# Replacements in an antibody Fv modelled against a KTSC domain-containing protein

Target, a KTSC domain-containing protein from Bacteroidota (possibly one domain of it): MGNLFENKTLEISAEGVKIVVSEYTVNDQQVFRLLFSDGRLPLVITRISALSSNLWTSIPQGRQKEAELFGKEISKHLKT

Starting Fv, heavy and light variable domains: VH: EVQLVESGAEVKKPGSSVKVSCKASGGTLSNYTITWVRQAPGQGLEWVGGFISLLRIANYAQKFQGRVTITADESTSTAYMELTSLTSEDTAVYYCARALGYSSGWYDPWGQGTLVTVSS VL: DIQLTQSPSSLSASVGDRVTITCQASQDTYADLNWYQQKPGKAPNLLIYDDDKLQTGVPSRFRGSGSGTDFTFTISSLQPEDIATYYCQQFGPDSLTFGQGTRLEIK

Here is the predicted structure of the unmutated complex.
Amino acid sequence: MGNLFENKTLEISAEGVKIVVSEYTVNDQQVFRLLFSDGRLPLVITRISALSSNLWTSIPQGRQKEAELFGKEISKHLKT
Amino acid sequence: EVQLVESGAEVKKPGSSVKVSCKASGGTLSNYTITWVRQAPGQGLEWVGGFISLLRIANYAQKFQGRVTITADESTSTAYMELTSLTSEDTAVYYCARALGYSSGWYDPWGQGTLVTVSS
Amino acid sequence: DIQLTQSPSSLSASVGDRVTITCQASQDTYADLNWYQQKPGKAPNLLIYDDDKLQTGVPSRFRGSGSGTDFTFTISSLQPEDIATYYCQQFGPDSLTFGQGTRLEIK
Repeated sequence: MGNLFENKTLEISAEGVKIVVSEYTVNDQQVFRLLFSDGRLPLVITRISALSSNLWTSIPQGRQKEAELFGKEISKHLKT
Repeated sequence: EVQLVESGAEVKKPGSSVKVSCKASGGTLSNYTITWVRQAPGQGLEWVGGFISLLRIANYAQKFQGRVTITADESTSTAYMELTSLTSEDTAVYYCARALGYSSGWYDPWGQGTLVTVSS
Repeated sequence: DIQLTQSPSSLSASVGDRVTITCQASQDTYADLNWYQQKPGKAPNLLIYDDDKLQTGVPSRFRGSGSGTDFTFTISSLQPEDIATYYCQQFGPDSLTFGQGTRLEIK
């Protein structure tokens, strides 16, 4: 089974910032670590399946706006 | 409406351990982060650690590394915090709190608090 | 780790006054900032989330503002029931951080 990222990382752009995304699995949960070109602190996000929708959240929680924005961008590259 | 109900007050001797429970009623802990925050008498709020149910892992404030264990039992909707090697500096009210739903890094609701008194 | 420094640490004001409390983060982590009210003997209660949004049921006299490292909490017209300690809170990469608190009393 191949990873979503055929290379070991994925590069995306959002809001004028380049982001290097690495994929990991923790206890069967897919987790993404984001490194930013603008020097902001790394961000770790994951998808949470809600009863009626999928949501993105940061780990630990507290960077929700970024999780939603960048999770949407990452979703464009995920296998469904 | 979800409520978090904590276990009762405890009086402990130095060097012992305490385990505080936090039960969700009217809801569940699944897919939430549960955090533990303490407050010594007359002092501010201090983060102890939390449990990320989705990942089934805990994270701890560096100050408590090695002395604290945080777990959750999804079948009973109960989280636990165990603190070992107690000293008088651990006397505090211990709160649990749940991260709100699927959308935020804020905590609502909070438990009522558990007073832990450590004295000889 | 980040530090959140609130100012002032305590204040007294009269009913009807505008009250302003500030919270300064030691660095910009791009994390949302939240404000809690804690009345004596009670657990903290969320008032403001995501910098400036009111939690359901919170009176509109409470407001949050700011971004980056500088955040402000305002009570537009102080009421007697607002006697409490107020805390800002932000979640950093490895920790959850509270400000040291601001004790508000009524003259």

The site centred on a target loop running from Ile59 to Arg63 and the helical Gln64, Lys65 and Glu66 that followed it. In the starting model, the light chain met this stretch and the loop bearing Arg40 and Leu41. The heavy chain lay mainly against target Asn27 and strand residues including Val26, Gln29, Ile48 and Leu55.

All structures and outcomes here were computed, and none rests on a binding measurement. Numbering is sequential along each chain, and antibody residues are labelled heavy or light. Each round modified the incumbent, the best design up to that point, and was compared with it.

## The light-chain loops and heavy CDR-H2

Round 1 combined light Thr29 to Val, Tyr30 to Leu and Phe91 to Met. Light Thr29 had grazed target Arg63 and Glu66, light Tyr30 had rested against Arg40 and Glu66, and light Phe91 had covered Pro60 to Gly62. The predicted binding outcome was a loss, and the starting design remained the incumbent. The variant could not be placed reliably on the target. Removing both aromatic rings may have cost packing, but no replacement could be blamed individually.

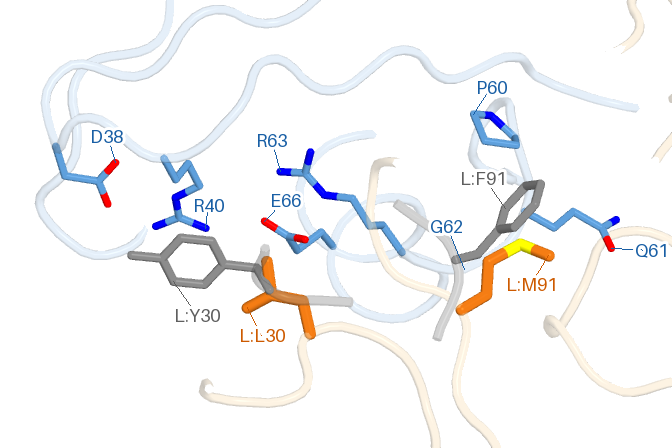
Light Tyr30 to Leu and Phe91 to Met near target Arg40, Pro60 and Glu66, with old side chains gray, new ones orange and target residues blue. Each close-up shows one of several predicted models, with close polar atoms joined by dashes; some don't hold up in repeat predictions, and the text doesn't count them.

Round 2 tested heavy Arg56 to Lys. The arginine had lain against target Asn27 and hydrogen-bonded to its backbone. In the model, the replacement seemed to leave complex formation about the same, and it was not kept. Lysine only brushed Asn27, while heavy Tyr102 gained contact with target Leu51. Either the hydrogen bond contributed little or the new packing offset its loss.

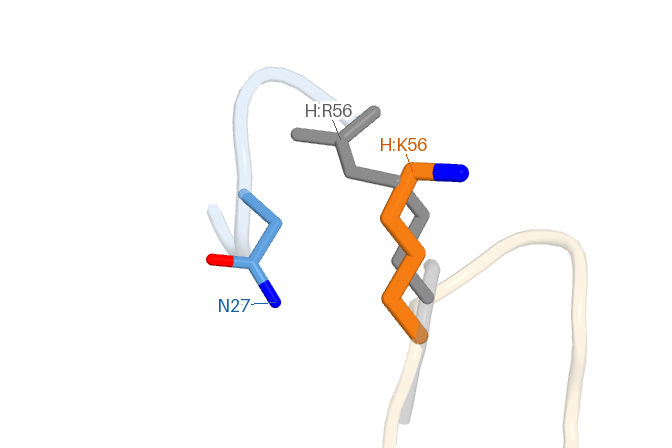
Heavy Arg56 to Lys beside target Asn27.

## CDR-H3 and the light-chain loops

Round 3 combined heavy Ser104 to Asn, light Asp32 to Glu and light Pro93 to Phe. The serine had skimmed target Gln61 and Gln64, and the proline had contacted Leu41. The aspartate had formed a salt bridge with target Lys65 and a backbone-to-backbone hydrogen bond with Gly62. Predicted binding probably improved, and the variant became the incumbent.

Light Glu32 kept the Gly62 bond and, in place of the salt bridge, packed along target Arg63 to Lys65 and hydrogen-bonded to the backbone of Gln64 and Lys65. Its extra reach may have let the carboxylate accept bonds from exposed amides at the start of the helix. Light Phe93 and heavy Asn104 kept their predecessors' partners. The round did not isolate any one contribution.

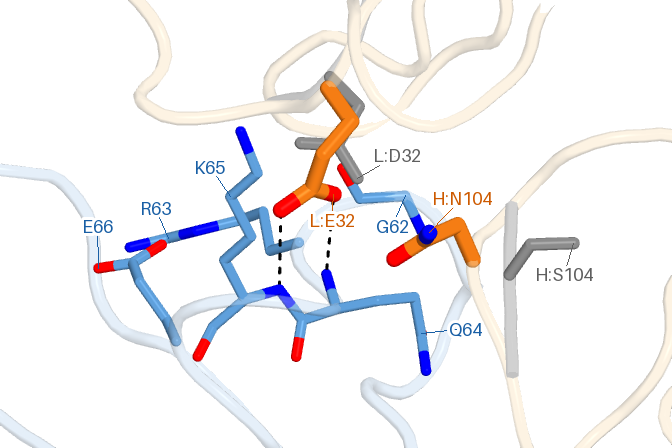
Light Asp32 to Glu and heavy Ser104 to Asn, with target Gly62 to Glu66.

Round 4 made the replacement light Tyr30 to Asp, at the ring lying against target Arg40 and Glu66. Predicted binding was sharply down, and the incumbent stood. No dependable pose emerged. Aspartate could in principle pair with Arg40, but it probably offered too little surface and may have been repelled by Glu66.

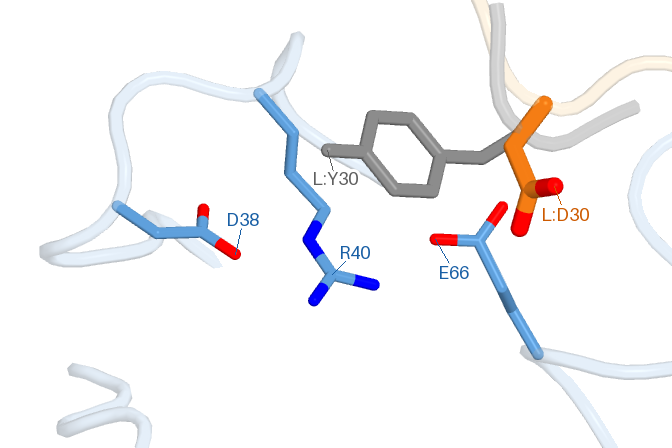
Light Tyr30 to Asp near target Asp38, Arg40 and Glu66.

Round 5 combined heavy Ser103 to Thr, light Tyr30 to Gly and light Phe93 back to Pro. The serine had marginally touched target Gln61 and Gln64, the tyrosine had packed against Arg40 and Glu66, and the phenylalanine against Leu41. Predicted affinity was compromised, and the variant was dropped. Its placement was uncertain. Lost aromatic surface was a plausible cause, although the replacements could not be separated.

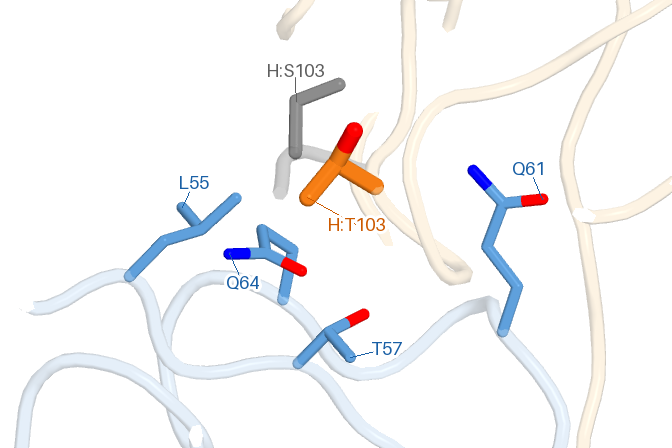
Heavy Ser103 to Thr near target Leu55, Thr57, Gln61 and Gln64.

Round 6 tested heavy Trp106 to Phe, at a residue with no persistent target contact. The computed binding outcome was a gain, and the replacement was carried forward. Phenylalanine had no steady contact either. Heavy Thr33 acquired a hydrogen bond to target Gln61, while the backbone of heavy Leu100 lost one. Light Phe91 lost its packing on Gln61, and light Glu32 its packing on Lys65. The smaller ring may have let CDR-H3 settle differently, but the contacts did not clearly explain the gain.

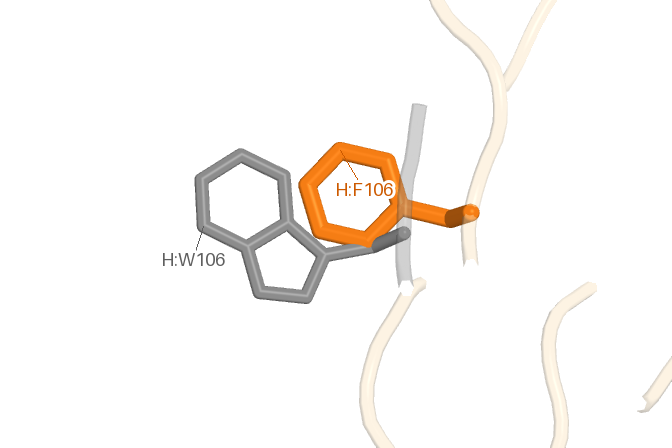
Heavy Trp106 to Phe, with no target residue close enough to be drawn.

Round 7 applied light Tyr30 to Asp to the new incumbent, in which the tyrosine still met target Arg40 and Glu66. The replacement seemed to strongly disfavor the modelled complex and was discarded. Again no reliable pose was found, suggesting that the CDR-H3 change had not eased the dependence on this ring.

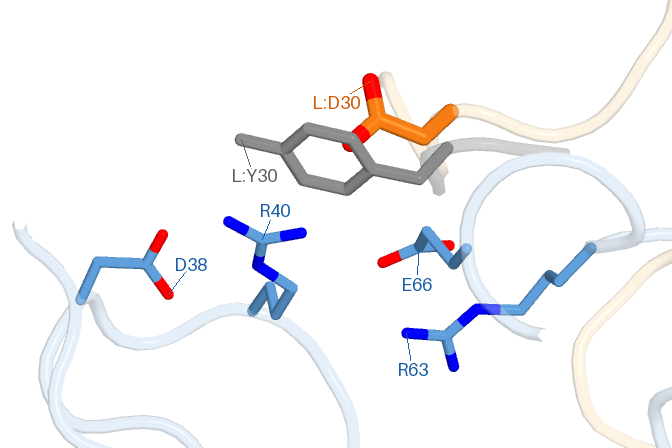
Light Tyr30 to Asp with target Asp38, Arg40, Arg63 and Glu66.

Round 8 tested heavy Asn104 to Ser, restoring the starting residue where asparagine had only grazed target Gln61. Predicted binding probably improved, and this variant became the incumbent. Serine lightly touched Gln61 and Gln64, heavy Tyr102 packed against target Leu55, and light Glu32 regained its packing on Lys65. The smaller side chain may have let its neighbours sit closer. By inference, the gain in round 3 had come from one or both light-chain replacements.

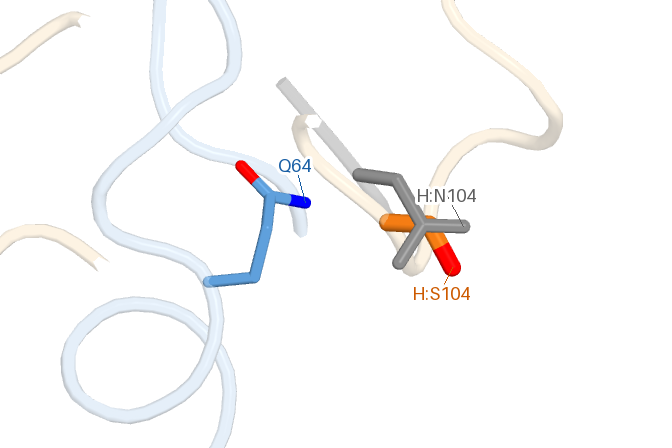
Heavy Asn104 to Ser beside target Gln64.

## CDR-H2 and the target strands

Round 9 made the replacement heavy Leu54 to Asn, where leucine had leaned on target Gln29. Predicted binding was essentially flat, and the incumbent was retained. Asparagine scarcely reached Gln29, and heavy Ile52 lost contact with target Pro60. However, the backbone of heavy Ser103 hydrogen-bonded to target Thr57 and Gln61, and heavy Ser104 packed against Gln64. These changes may have cancelled out.

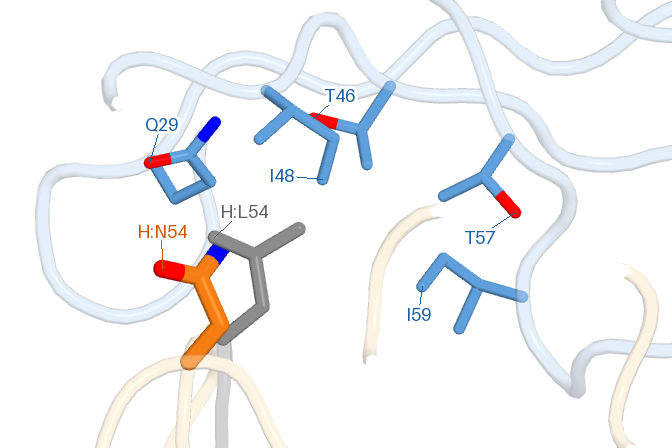
Heavy Leu54 to Asn near target Gln29, Thr46, Ile48 and Ile59.

## CDR-L1 and CDR-L3 at the target loops

Round 10 tested light Tyr30 to Trp, at the contact with target Arg40 and Glu66. Predicted affinity was compromised, so tyrosine stayed. Tryptophan packed against the same residues, and the contacts therefore did not explain the decline. An aromatic face appeared able to hold the pose, but the larger indole may have fitted less well.

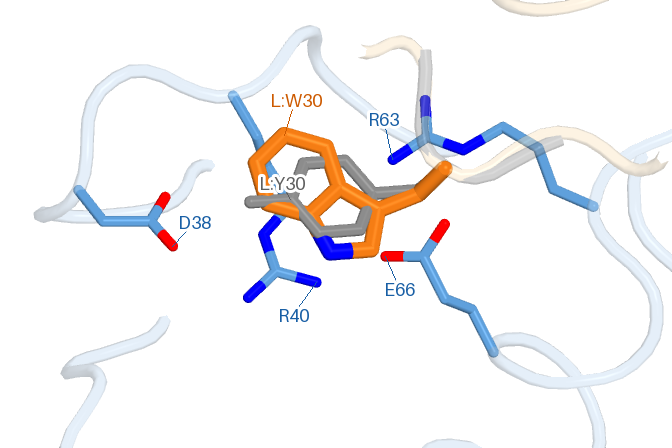
Light Tyr30 to Trp near target Arg40, Arg63 and Glu66.

Round 11 tested light Phe91 to Leu, where the ring had rested on target Pro60. The predicted binding outcome was a large loss, and the variant was set aside. Leucine touched Pro60, Gly62 and Arg63. Light Glu32 shifted its packing from target Arg63 to Gly62, and light Asp50 formed a salt bridge with Lys65. Meanwhile, heavy Ile52 and Leu54 lost their packing on target Pro60 and Gln29. Aromatic rings stack well on proline, and this one may have helped seat both chains in a way that the new contacts could not replace.

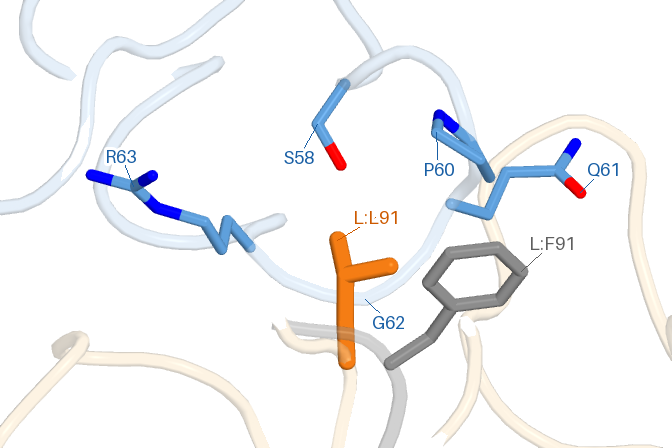
Light Phe91 to Leu with target Pro60, Gln61, Gly62 and Arg63.

Round 12 tested light Tyr30 to Gly alone, removing the side chain that met target Arg40 and Glu66. The replacement seemed to weigh heavily against complex formation in the model and was not adopted. The variant had no well-defined pose. Loss of the ring, perhaps with added loop flexibility, could also have accounted for the result of round 5.

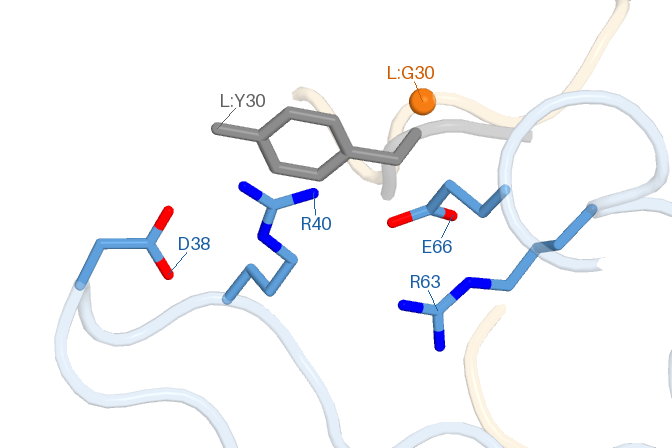
Light Tyr30 to Gly near target Asp38, Arg40 and Glu66.

Round 13 made the replacement light Tyr30 to Ile at the same contact with target Arg40 and Glu66. Predicted binding probably deteriorated, by a wide margin, and the incumbent held. No trustworthy placement was obtained. Hydrophobic bulk alone appeared insufficient, perhaps because a branched aliphatic group cannot stack against arginine as a flat ring can.

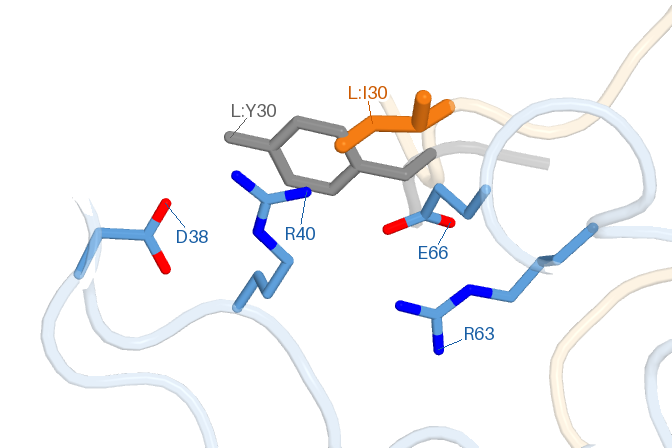
Light Tyr30 to Ile near target Arg40, Arg63 and Glu66.

Round 14 tested light Gly92 to Ser, at a residue in faint contact with target Leu41 and Arg63. Predicted binding was about level, and glycine was kept. Serine touched the same residues just as lightly, while heavy Tyr102 lost contact with target Leu51. There seemed to be room for a small side chain, but little for it to gain.

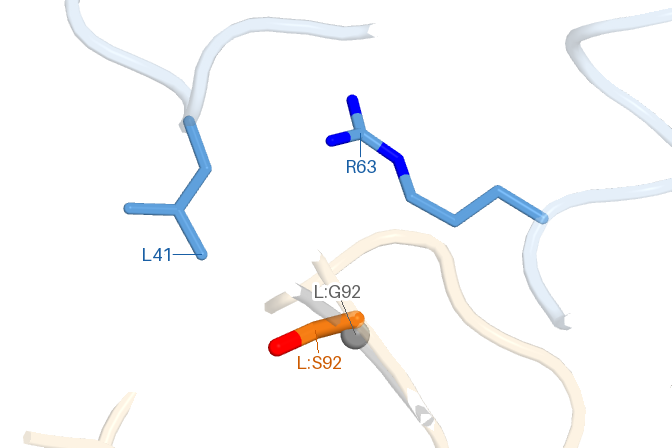
Light Gly92 to Ser beside target Leu41 and Arg63.

## Loops around the target helix

Round 15 tested heavy Ser104 to Pro, where serine had skimmed target Gln61 and Gln64. Predicted affinity was severely compromised, and the variant was rejected. Proline made no lasting target contact. Light Phe91 gained packing on target Gln61 and Gly62, but heavy Ile52 lost Pro60. Proline restricts the backbone and lacks an amide hydrogen, so it may have distorted CDR-H3.

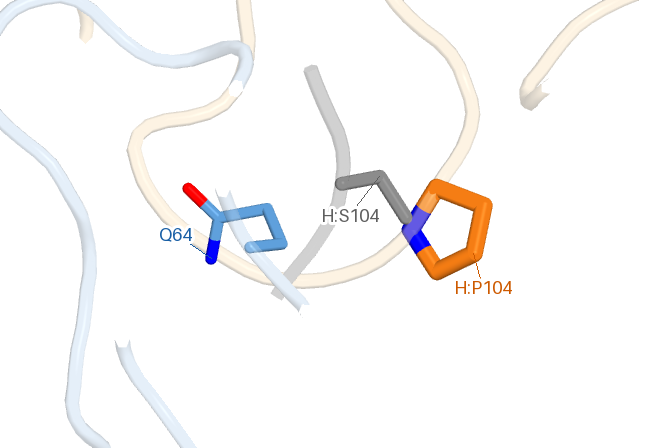
Heavy Ser104 to Pro beside target Gln64.

Round 16 tested light Glu32 to Arg. The glutamate had packed along target Arg63 to Lys65 and hydrogen-bonded to the backbone at Gly62, Gln64 and Lys65. The computed binding outcome was a large loss, leaving the incumbent in place. The complex could not be modelled with confidence. Unlike aspartate or glutamate, arginine brought positive charge next to Arg63 and Lys65, and its side chain could not accept bonds from backbone amides, which probably explained the result.

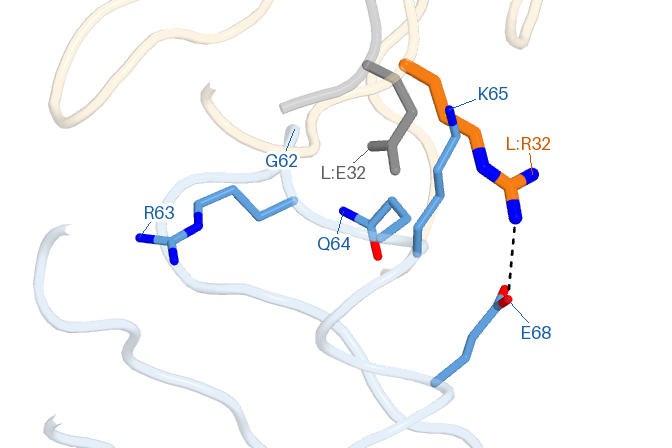
Light Glu32 to Arg with target Gly62 to Lys65 and Glu68.

Round 17 combined heavy Ala99 to Tyr, light Tyr30 to Arg and light Gly92 to Arg. The alanine had brushed target Gln61, the tyrosine had packed against Arg40 and Glu66, and the glycine had grazed Leu41 and Arg63. Together the replacements seemed to strongly disfavor the predicted complex, and none was kept. No convincing pose resulted. Crowding, repulsion from the target arginines and loss of the light Tyr30 ring were all possible causes.

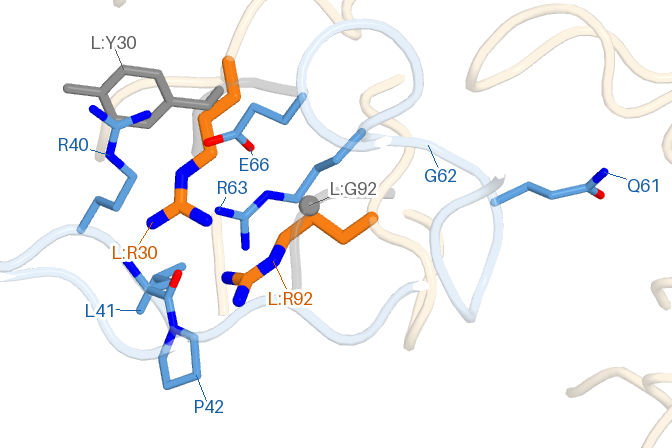
Light Tyr30 to Arg and Gly92 to Arg, laid onto the earlier design's pose, near target Arg40, Leu41, Arg63 and Glu66.

## The edge of CDR-H2

Round 18 tested heavy Ile57 to Phe, where isoleucine had only just reached target Val26 and Asn27. Predicted binding probably deteriorated, and greatly so, and the replacement was not kept. Phenylalanine packed against target Ile59, while heavy Thr33 gained packing on Gln61 and light Phe91 on Gly62. However, heavy Ile52, Leu54 and Leu55 lost contact with target Pro60, Gln29 and Val31, respectively. The bulkier ring may have pushed the rest of CDR-H2 off the surface.

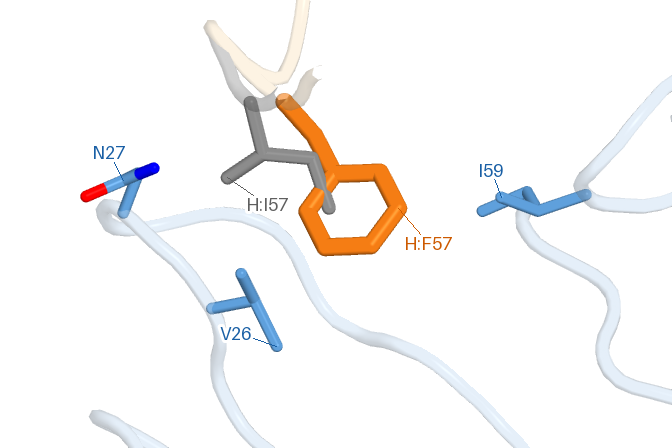
Heavy Ile57 to Phe near target Val26, Asn27 and Ile59.

## The interface as a whole

The best design came from round 8 and carried light Asp32 to Glu, light Pro93 to Phe and heavy Trp106 to Phe. It was predicted to bind far better than the starting Fv, with moderate confidence in the modelled interface.

Final sequence: VH: EVQLVESGAEVKKPGSSVKVSCKASGGTLSNYTITWVRQAPGQGLEWVGGFISLLRIANYAQKFQGRVTITADESTSTAYMELTSLTSEDTAVYYCARALGYSSGFYDPWGQGTLVTVSS VL: DIQLTQSPSSLSASVGDRVTITCQASQDTYAELNWYQQKPGKAPNLLIYDDDKLQTGVPSRFRGSGSGTDFTFTISSLQPEDIATYYCQQFGFDSLTFGQGTRLEIK

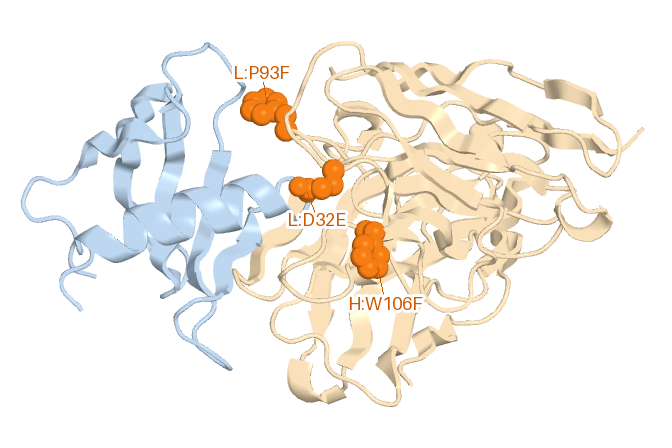
The whole final complex, with the target pale blue, the binder pale orange and side chains that differ from the start as orange spheres.

The predictions favored tyrosine at light 30 against target Arg40 and Glu66, phenylalanine at light 91 on Pro60, and an acidic residue at light 32 facing the start of the helix. Glutamate there and light Phe93, which lay on target Leu41 and Pro42, were gained together, so their separate worth stayed unresolved. Light Asp51 supplied a salt bridge to target Lys65 but was never varied.

On the heavy chain, the favored model placed Ile52 and Leu55 on the hydrophobic surface formed by target Val26, Val31, Ile59 and Pro60, and Tyr102 on Ile48, Leu51 and Leu55. Heavy Thr33 and Gly101 hydrogen-bonded to target Gln61. These positions were likewise not varied. Serine was preferred at heavy 104 and phenylalanine at heavy 106, while heavy 54, heavy 56 and light 92 tolerated modest changes.

The predictions argued against non-aromatic residues or tryptophan at light 30, leucine at light 91, positive charge at light 32, proline at heavy 104 and a bulky ring at heavy 57. Overall, they favored well-fitted aromatic rings and an acidic group at the target helix, with CDR-H2 left free to lie against the strands.